The binder covers a patch of β-strands on a transglutaminase family protein from Pseudomonadota, a surface where nonpolar side chains lie among charged and polar ones. It is a 119-residue nanobody, numbered sequentially rather than by an antibody scheme.

Target sequence: MLAIRHETIYRYTAPLTYTIQQLRLTPRHDAHQHIKAWDITTGGRCHAFIDAYGNASHTLTVNGRHNEVRIVAQGLVDVAPLYCGRLPARESLSPLVFTVPTGLTEPTDAVRQFASQHLGTGARSGALMALADAIRGSVMYQSGATGVTTTATDALRLGYGVCQDHAHLFLACCHSQDIPARYVSGYIHAGDTDHAESHAWVDVWVDDVDFSGWVSIDVTHAQFTGAMHCRLAIGRDYDSAAPVRGVRHGGGTETLTVRVDVASA

Starting binder sequence: QLQLVETGGGLVKPGGSLRLSCVVSGFTISNYIMAWVRQAPGKELEWVSSINSDGSAKYYEDSVKGRFTISTDNAKNTLYLQMSSLKPEDTAVYYCARMEFDGDTKVYWGQGTQVTVSS

Predicted starting complex, target first:
């Protein structure tokens, strides 16, 4: 059981005339993960919808003059352990949807070379975990080293990044070999660590001897995901899976504050 | 000062129905996640159902899903649990709860109301 509170505050040096945000702040529901209580509080109007990836989503609109947008998502989620990161088979989308790179996950020559050094042939979970470990060793975790537009190649060349960069590089490596892989946004209960509890990782389609399907891997920690990982959204990269993403009109300089608290309940 | 007062418990035969009420004072229920929890004799507290602050989402423990319905009346500042198809294993003290997720998870609850399902 995970107790989660996720607060996002945008502050502006001048008033806005409107804000439009896409929220992917509702935990996914499946046999592995059950919502016990969940609430999303904003100062605007929310319209609920299901996006192309099956994510429970909202469009938030704030009209009239405002200097601040505050979004609070909080509740309890019961997350079961996974056997070697294996996800339940309840997907309507073909895995092949997740073989197409984006600008953030483009498999450049540098990425292809990195992938060839650390992946063999075939999509086996052992080889994919070895790739995760190699990425962790080549892209050192450092808060503030990268931004939301940093590509997989940029992160590889820089040698520093965060969970988003680890996920994008993993996806780029998989896509270079036509292995289906997708971006996951969510939360982690990491205990006493420097890593943020707002987190990102990957699902990858594997063909092991005794299993074919999605396996969930925390690249940053080089481990399969489990009962300490709460899934929010899946997508092709950060842009399609980000918990909060949007546009504004006006406002001058934007300051973003994010506080995430995850505890075992 | 916060008060949550549960009523509507009692003795009922298997298959019967009860409606629990929780009248709240000291805060507005529409600002919080509200929940029902229960404790059977010699057992730990068990989450039963919750409702989000605007009433748009309701969640149920698997063993009560389809039998219990959580609701609110914001004008009366009251939380309800409609229980039907009651079973002996539903025997417990039922508590109304306000949930908080600010650092430490904290639950404010009342004194509870006894539900006994017995043939």
């Amino acid at each position: 059981m995970l107790a989660i509170r996720h607060e996002t505050i945008y502050r502006y040096t001048a008033p806005l005339t409107y804000t439009i945000q896409q929220l992917r702040l509702t935990p996914r529901h499946d046999a592995h993960q059950h919502i016990k209580a969940w609430d999303i509080t904003t100062g605007g109007r929310c319209h609920a919808f299901i996006d192309a990836y099956g994510n429970a989503s909202h469009t938030l609109t704030v009209n009239g003059r405002h200097n601040e947008v505050r979004i609070v998502a909080q509740g309890l989620v019961d997350v079961a352990p996974l056997y070697c990161g294996r996800l339940p088979a309840r997907e309507s989308l073909s895995p092949l949807v997740f073989t197409v790179p984006t600008g953030l996950t483009e498999p450049t020559d540098a990425v292809r070379q990195f992938a060839s050094q650390h992946l063999g042939t075939g999509a086996r979970s052992g080889a994919l975990m070895a790739l995760a470990d190699a990425i962790r060793g080549s892209v050192m975790y450092q808060s503030g080293a990268t931004g939301v537009t940093t590509t997989a190649t940029d992160a590889l060349r820089l040698g520093y990044g965060v969970c988003q960069d680890h996920a994008h590089l993993f996806l780029a490596c998989c896509h270079s070999q036509d292995i289906p892989a997708r971006y996951v946004s969510g939360y982690i209960h990491a205990g006493d660590t420097d890593h943020a509890e707002s987190h990102a990782w990957v699902d990858v389609w594997v063909d092991d001897v005794d299993f074919s399907g999605w396996v969930s891997i925390d690249v940053t920690h080089a481990q399969f995901t489990g009962a300490m990982h709460c899934r929010l959204a899946i997508g092709r990269d950060y842009d399609s899976a980000a918990p909060v993403r949007g546009v504004r009109h006006g406002g001058g300089t934007e300051t973003l504050t994010v506080r995430v608290d995850v505890a075992s309940a | 000062q916060l008060q949550l007062v549960e009523t509507g418990g009692g003795l009922v035969k298997p298959g019967g129905s009860l409606r629990l009420s929780c009248v709240v004072s000291g805060f507005t229920i529409s600002n919080y996640i509200m929940a029902w929890v229960r404790q059977a004799p010699g057992k730990e507290l068990e989450w039963v159902s919750s409702i989000n602050s605007d009433g748009s989402a309701k969640y149920y423990e698997d063993s009560v899903k389809g039998r219990f319905t959580i609701s609110t009346d914001n004008a009366k500042n009251t939380l309800y649990l409609q229980m039907s198809s009651l079973k002996p294993e539903d025997t417990a003290v039922y508590y109304c709860a306000r949930m908080e997720f600010d650092g430490d998870t904290k639950v404010y609850w009342g004194q509870g109301t006894q539900v006994t399902v017995s043939s």

At the outset, the binder's CDR2 lies against the target strand running from I35 to D39, while CDR3 reaches a second strand, Q74 to L76. All structures here are predicted, and all outcomes are computed from their interfaces rather than measured. Each candidate carries substitutions in the binder and is compared with the parent sequence, the best design so far.

## Candidate 1: F101L and D102P

Bearing F101L and D102P in CDR3, the binder is predicted to bind far less strongly. In the parent, F101 rests on target Q74, G75 and L76, while D102 grazes target R5. The variant cannot be placed reliably on the target. Proline removes a charge and restricts the backbone, which may distort the loop, but the two substitutions cannot be judged separately. Neither is kept.

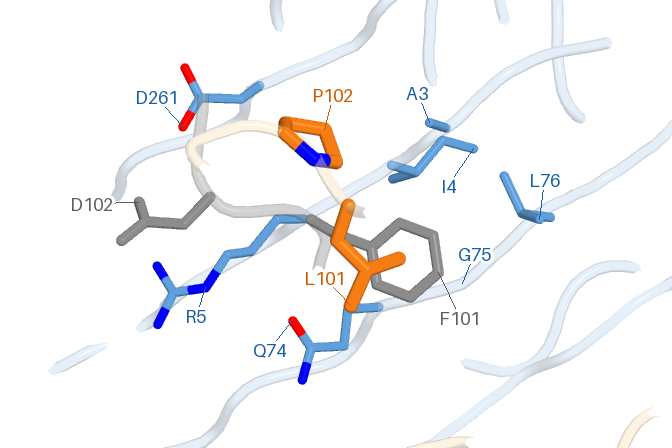
F101L and D102P near target R5, Q74 and L76, with old side chains in gray, new ones in orange and target residues in blue. These views use one predicted model apiece and draw its polar contacts as dashes; the discussion ignores those that don't recur across predictions.

## Candidate 2: I33L and F101L

Incorporating I33L in CDR1 and F101L is expected to reduce affinity greatly. Binder residue 33 keeps target W38 and D39 and adds A37, whereas residue 101 keeps target Q74 and G75 but loses L76. This modest exchange does not readily explain so large a drop. The parent sequence stands.

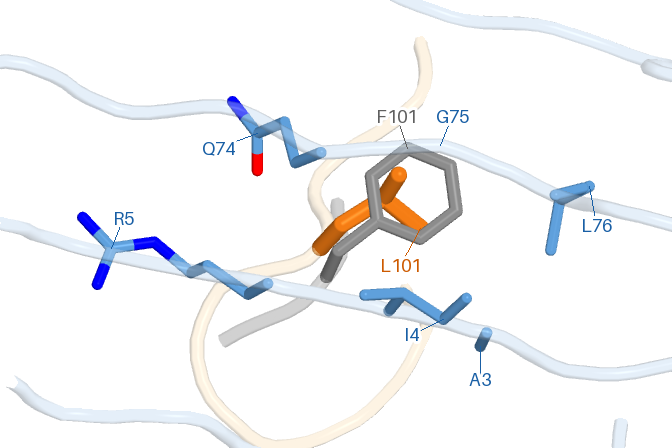
F101L beside target Q74, G75 and L76.

## Candidate 3: S53T and M99L

The S53T/M99L variant, set against the parent sequence, is a stronger predicted binder. In CDR2, threonine preserves both hydrogen bonds to target D39, one of them through the backbone, and with its extra methyl group it also packs against that residue. In CDR3, M99 lay against target L76, whereas L99 only brushes A37 and L76.

Elsewhere, binder E61 gains packing and a salt bridge with target K36, and binder F101 reaches target R5. The benefit may therefore come partly from a small shift of the whole interface. Both substitutions are carried forward.

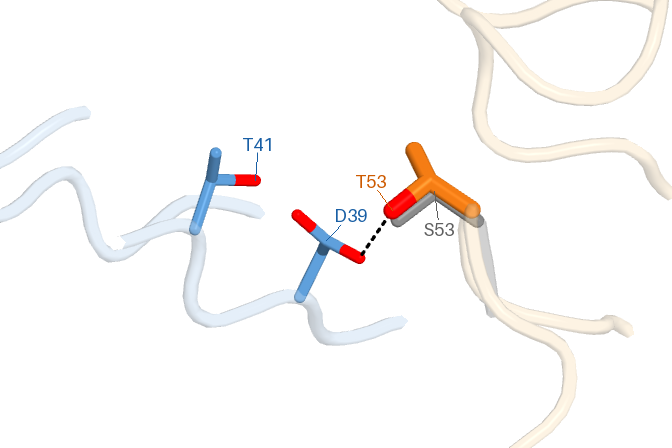
S53T beside target D39 and T41.

## Candidate 4: N52H and Y59E

When the N52H/Y59E variant is set against the parent sequence, its computed binding is far inferior. Both positions are in CDR2, where N52 touches target D39 and Y59 spans target I35, K36, A37 and W38. No dependable complex emerges. Glutamate plausibly makes a poor substitute for a broad aromatic surface, and histidine may crowd D39. Both are discarded.

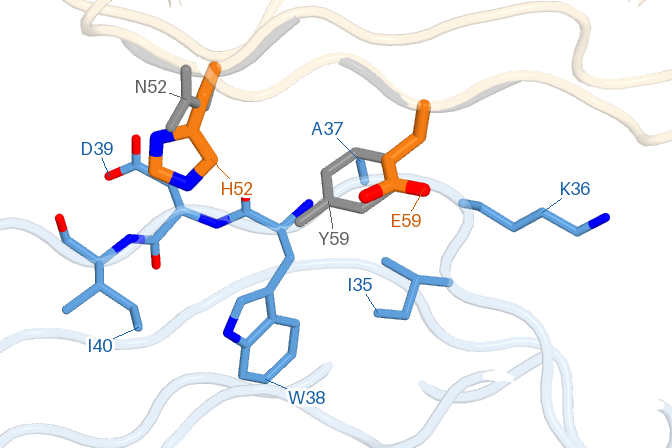
N52H and Y59E overlaid on the parent's pose, along target I35 to I40.

## Candidate 5: I33E and Y59S

By prediction, I33E and Y59S leave the binder holding the target far less tightly. In the parent, I33 lies against target D39, so a glutamate there could bring two negative charges together. Serine is probably too short to cover target I35 to W38 as Y59 does. With no trustworthy placement, both explanations remain inferences, and the parent is retained.

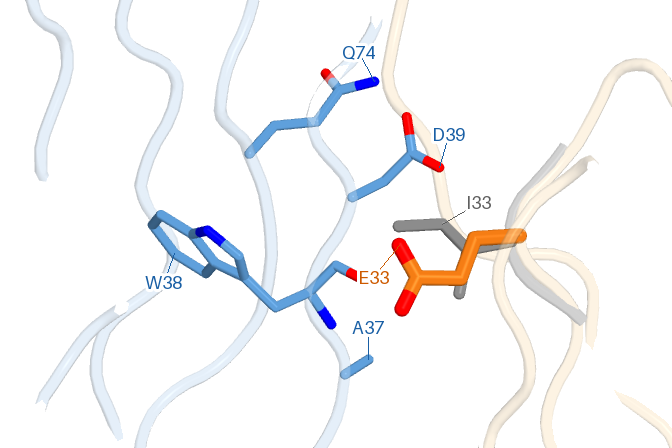
I33E overlaid on the parent's pose, near target W38, D39 and Q74.

## Candidate 6: S56T

For the S56T variant, predicted binding persists essentially unchanged. Neither serine nor threonine makes a lasting contact with the target from this CDR2 position, so the added methyl group presumably has nothing to act on. A residue can belong to a CDR without belonging to the interface. S56 stays.

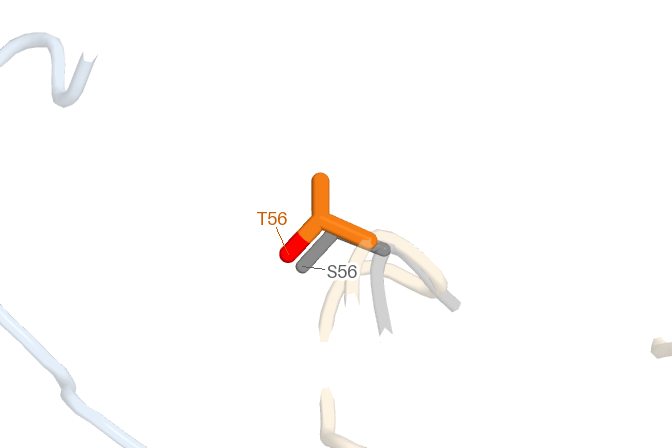
S56T, with no target residue near enough to be drawn.

## Candidate 7: N52L and Y59V

Bearing N52L and Y59V, the binder is modelled as binding far less strongly, and its position on the target becomes uncertain. Leucine would put a wholly nonpolar group against the charged target D39, where the parent has an amide. Valine has much less reach than tyrosine along target I35 to W38. Either could be costly, and neither is adopted.

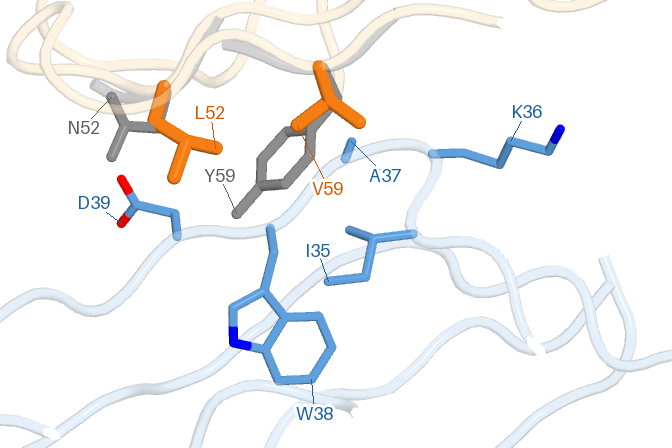
N52L and Y59V overlaid on the parent's pose, along target I35 to D39.

## Candidate 8: N52S and F101L

Incorporating N52S and F101L is predicted to boost affinity. The smaller S52 still touches target D39. L101 keeps target Q74 and G75 but gives up the ring's contacts with A3, R5 and L76. Meanwhile, binder L99 settles onto target L76, and binder E61 loses its packing against target K36.

The contacts alone do not explain the gain, although smaller side chains may let the loops seat more comfortably. F101L also appeared in two much poorer candidates, so a pair's result is no verdict on either member. Both substitutions enter the parent sequence.

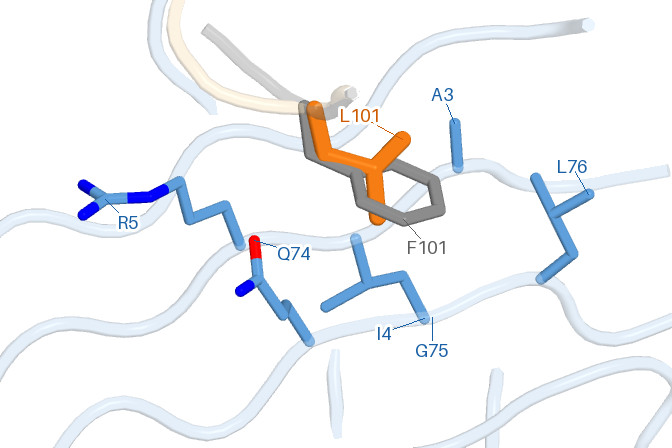
F101L among target A3, R5, Q74, G75 and L76.

## Candidate 9: Y59I and L101W

The Y59I/L101W variant, compared with the parent sequence, is a far weaker predicted binder. I59 retains target I35 and A37 and picks up K36, but loses W38. W101 retains target Q74 and gains A3 and R5, but loses G75. The missing contact with W38 may matter, or tryptophan may be too bulky for its site. The pair is dropped.

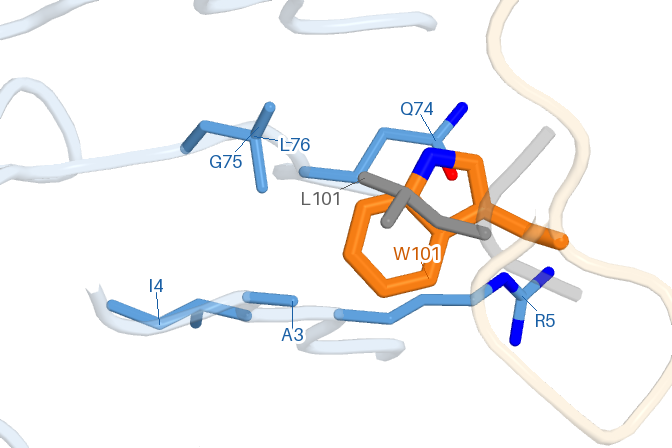
L101W near target A3, R5 and Q74.

## Candidate 10: S52K and L101H

The S52K/L101H variant is set against the parent sequence, and its modelled binding proves far inferior. Lysine might seem a natural partner for target D39, which S52 touches, but opposite charges help only if the side chain fits. Histidine puts a polar ring where leucine met target Q74 and G75. No reliable bound structure is available to distinguish these effects, and the parent stands.

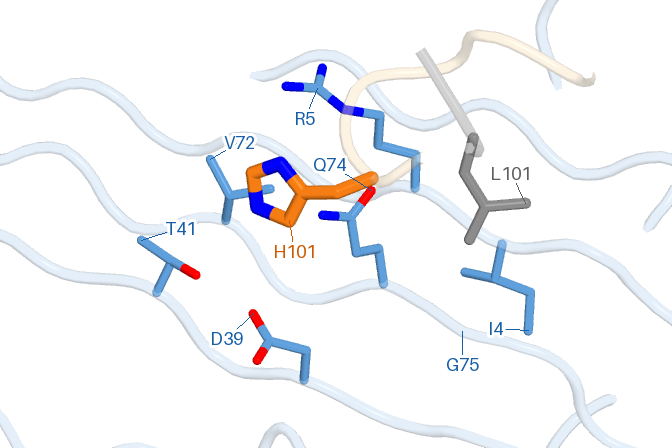
L101H overlaid on the parent's pose, near target R5, Q74 and G75.

## Candidate 11: S52T and L101S

Together, S52T and L101S are expected to leave the binder attached far less tightly, with no well-defined binding geometry. Threonine adds a branch next to target D39, while serine removes most of the nonpolar surface that met target Q74 and G75. Crowding at one site and lost packing at the other are both plausible. Neither substitution is kept.

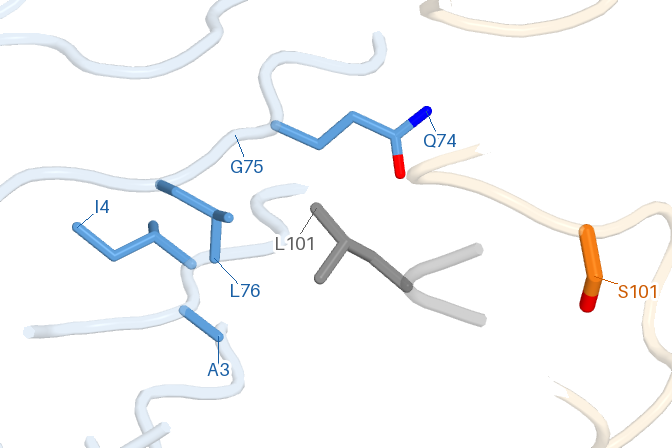
L101S overlaid on the parent's pose, near target Q74, G75 and L76.

## Candidate 12: T53R and Y59L

For the T53R/Y59L variant, predicted binding deteriorates sharply, and no convincing complex forms. Arginine complements the charge of target D39 but may be too long to reproduce threonine's close hydrogen bonding. Leucine replaces the ring that lay over target I35, A37 and W38. The parent is unchanged.

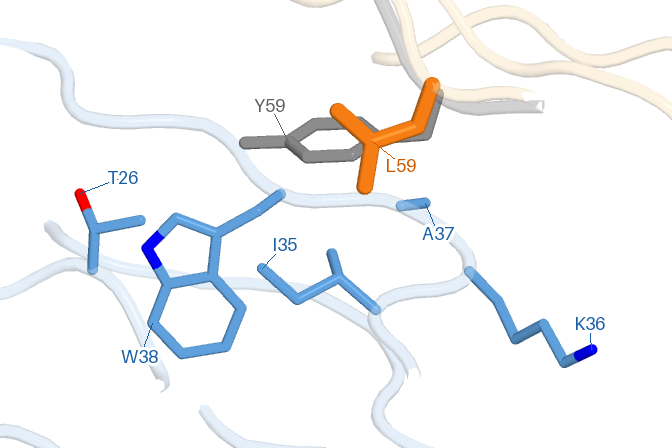
Y59L overlaid on the parent's pose, near target I35, A37 and W38.

## Candidate 13: T53N and Y59V

Bearing T53N and Y59V, the binder is computed to bind far less strongly, and its orientation is unresolved. Asparagine can form hydrogen bonds, but would present them to target D39 differently from threonine. Valine again removes the ring from target I35, A37 and W38, so the loss cannot be assigned to position 53. Both are set aside.

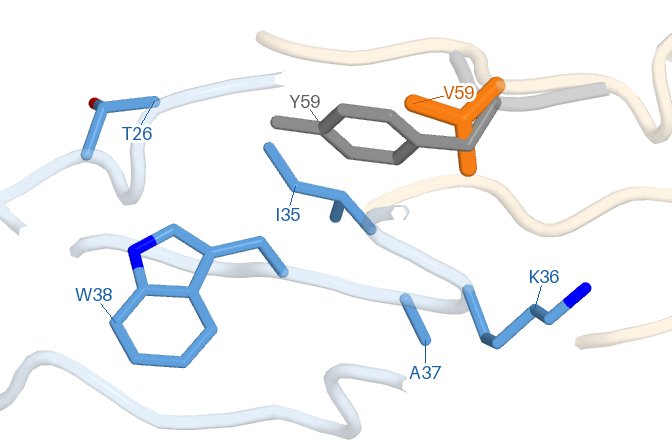
Y59V overlaid on the parent's pose, near target T26 and I35 to W38.

## Candidate 14: T105F

Incorporating T105F in CDR3 is predicted to raise affinity. Threonine touches only target A3, whereas phenylalanine reaches A3, L76 and A265. Binder L101 also gains contact with target A3. Two alanines and a leucine form a nonpolar patch, which an aromatic ring probably buries better than a small polar side chain can. Because the substitution is made alone, it earns the credit, and it joins the parent sequence.

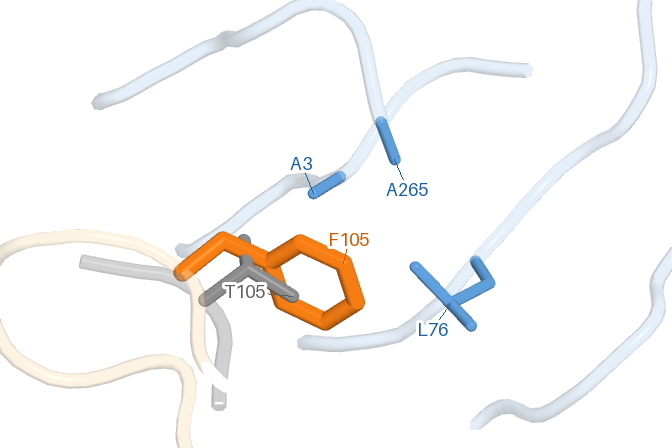
T105F beside target A3, L76 and A265.

## Candidate 15: Y59K

The Y59K variant, set against the parent sequence, is a far weaker predicted binder and finds no settled position on the target. A flexible, charged chain probably cannot replace a flat ring over target I35, A37 and W38, and nearby target K36 may repel it. Changing position 59 is thus enough by itself to cause a large loss. Y59 stays.

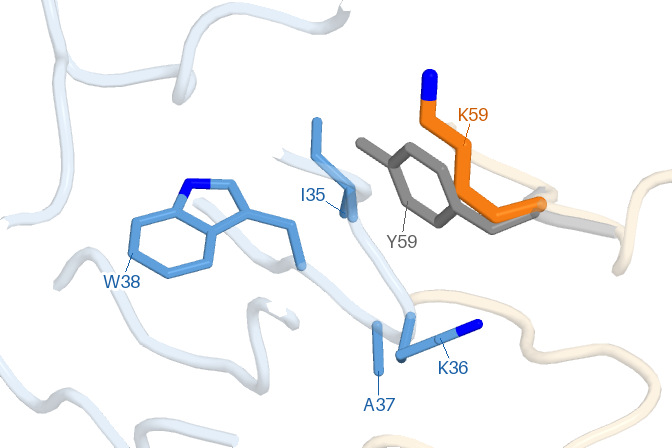
Y59K overlaid on the parent's pose, along target I35 to W38.

## Candidate 16: Y59L

When the Y59L variant is compared with the parent sequence, its computed binding is far inferior. Leucine keeps target I35 and A37 but loses W38, as isoleucine did. Nonpolar character alone seems insufficient here, and the ring's shape and reach probably matter. The tyrosine is retained.

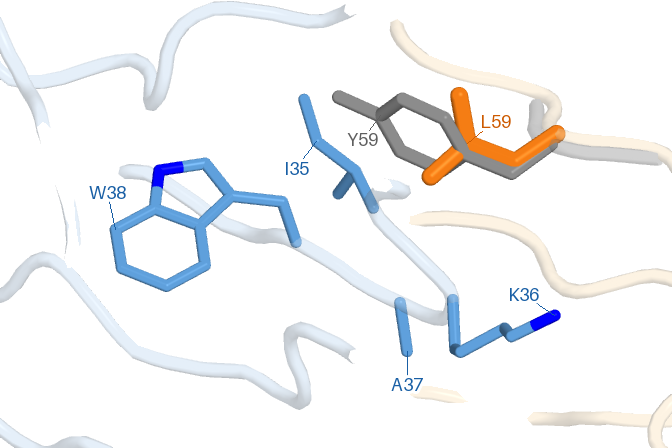
Y59L beside target I35, A37 and W38.

## The resulting design

The best design is candidate 14, which carries N52S, S53T, M99L, F101L and T105F and is predicted to bind far better than the starting nanobody.

Final binder sequence: QLQLVETGGGLVKPGGSLRLSCVVSGFTISNYIMAWVRQAPGKELEWVSSISTDGSAKYYEDSVKGRFTISTDNAKNTLYLQMSSLKPEDTAVYYCARLELDGDFKVYWGQGTQVTVSS

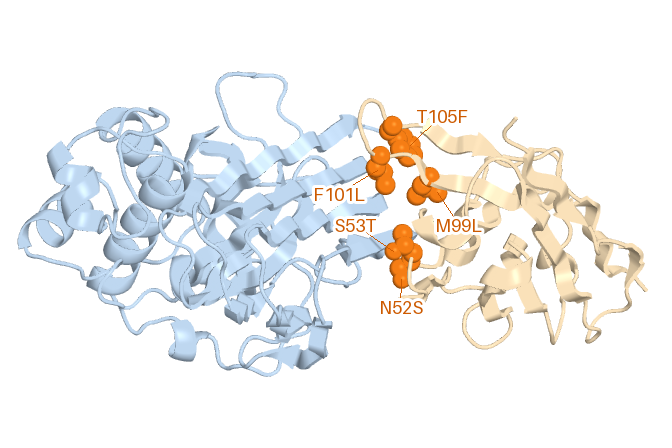
The whole final complex, with the target in pale blue, the binder in pale orange and the side chains that differ from the start as orange spheres.

## What the predictions favor

In the confidently modelled final complex, CDR2 holds the target strand from I35 to D39. The predictions favor tyrosine at binder position 59, covering target I35, A37 and W38. Every candidate that replaces it fares far worse, although no other aromatic residue is tested. Around target D39 they favor small hydroxyl-bearing residues, with binder S52 packing and T53 hydrogen bonding, even though binder D54 places a like charge nearby. Target K36 takes a hydrogen bond to its backbone from binder S50 and a salt bridge from framework E61.

In CDR3, the predictions favor nonpolar side chains of suitable size: L99 on target L76, L101 on target A3, R5, Q74 and G75, and, most clearly, F105 on target A3, L76 and A265. Binder D102 adds a salt bridge to target R5. Further packing comes from binder I33 on target D39 and Q74, and from framework W47 on target M1 and L76.

The main thing to avoid is a small, aliphatic or charged replacement for binder Y59. Paired substitutions also argue, less conclusively, against long side chains at 52 and 53, an acid at 33, polar or very bulky residues at 101, and proline at 102. Overall, the predictions favor compact polar groups at the target's D39 and aromatic rings over its two nonpolar patches.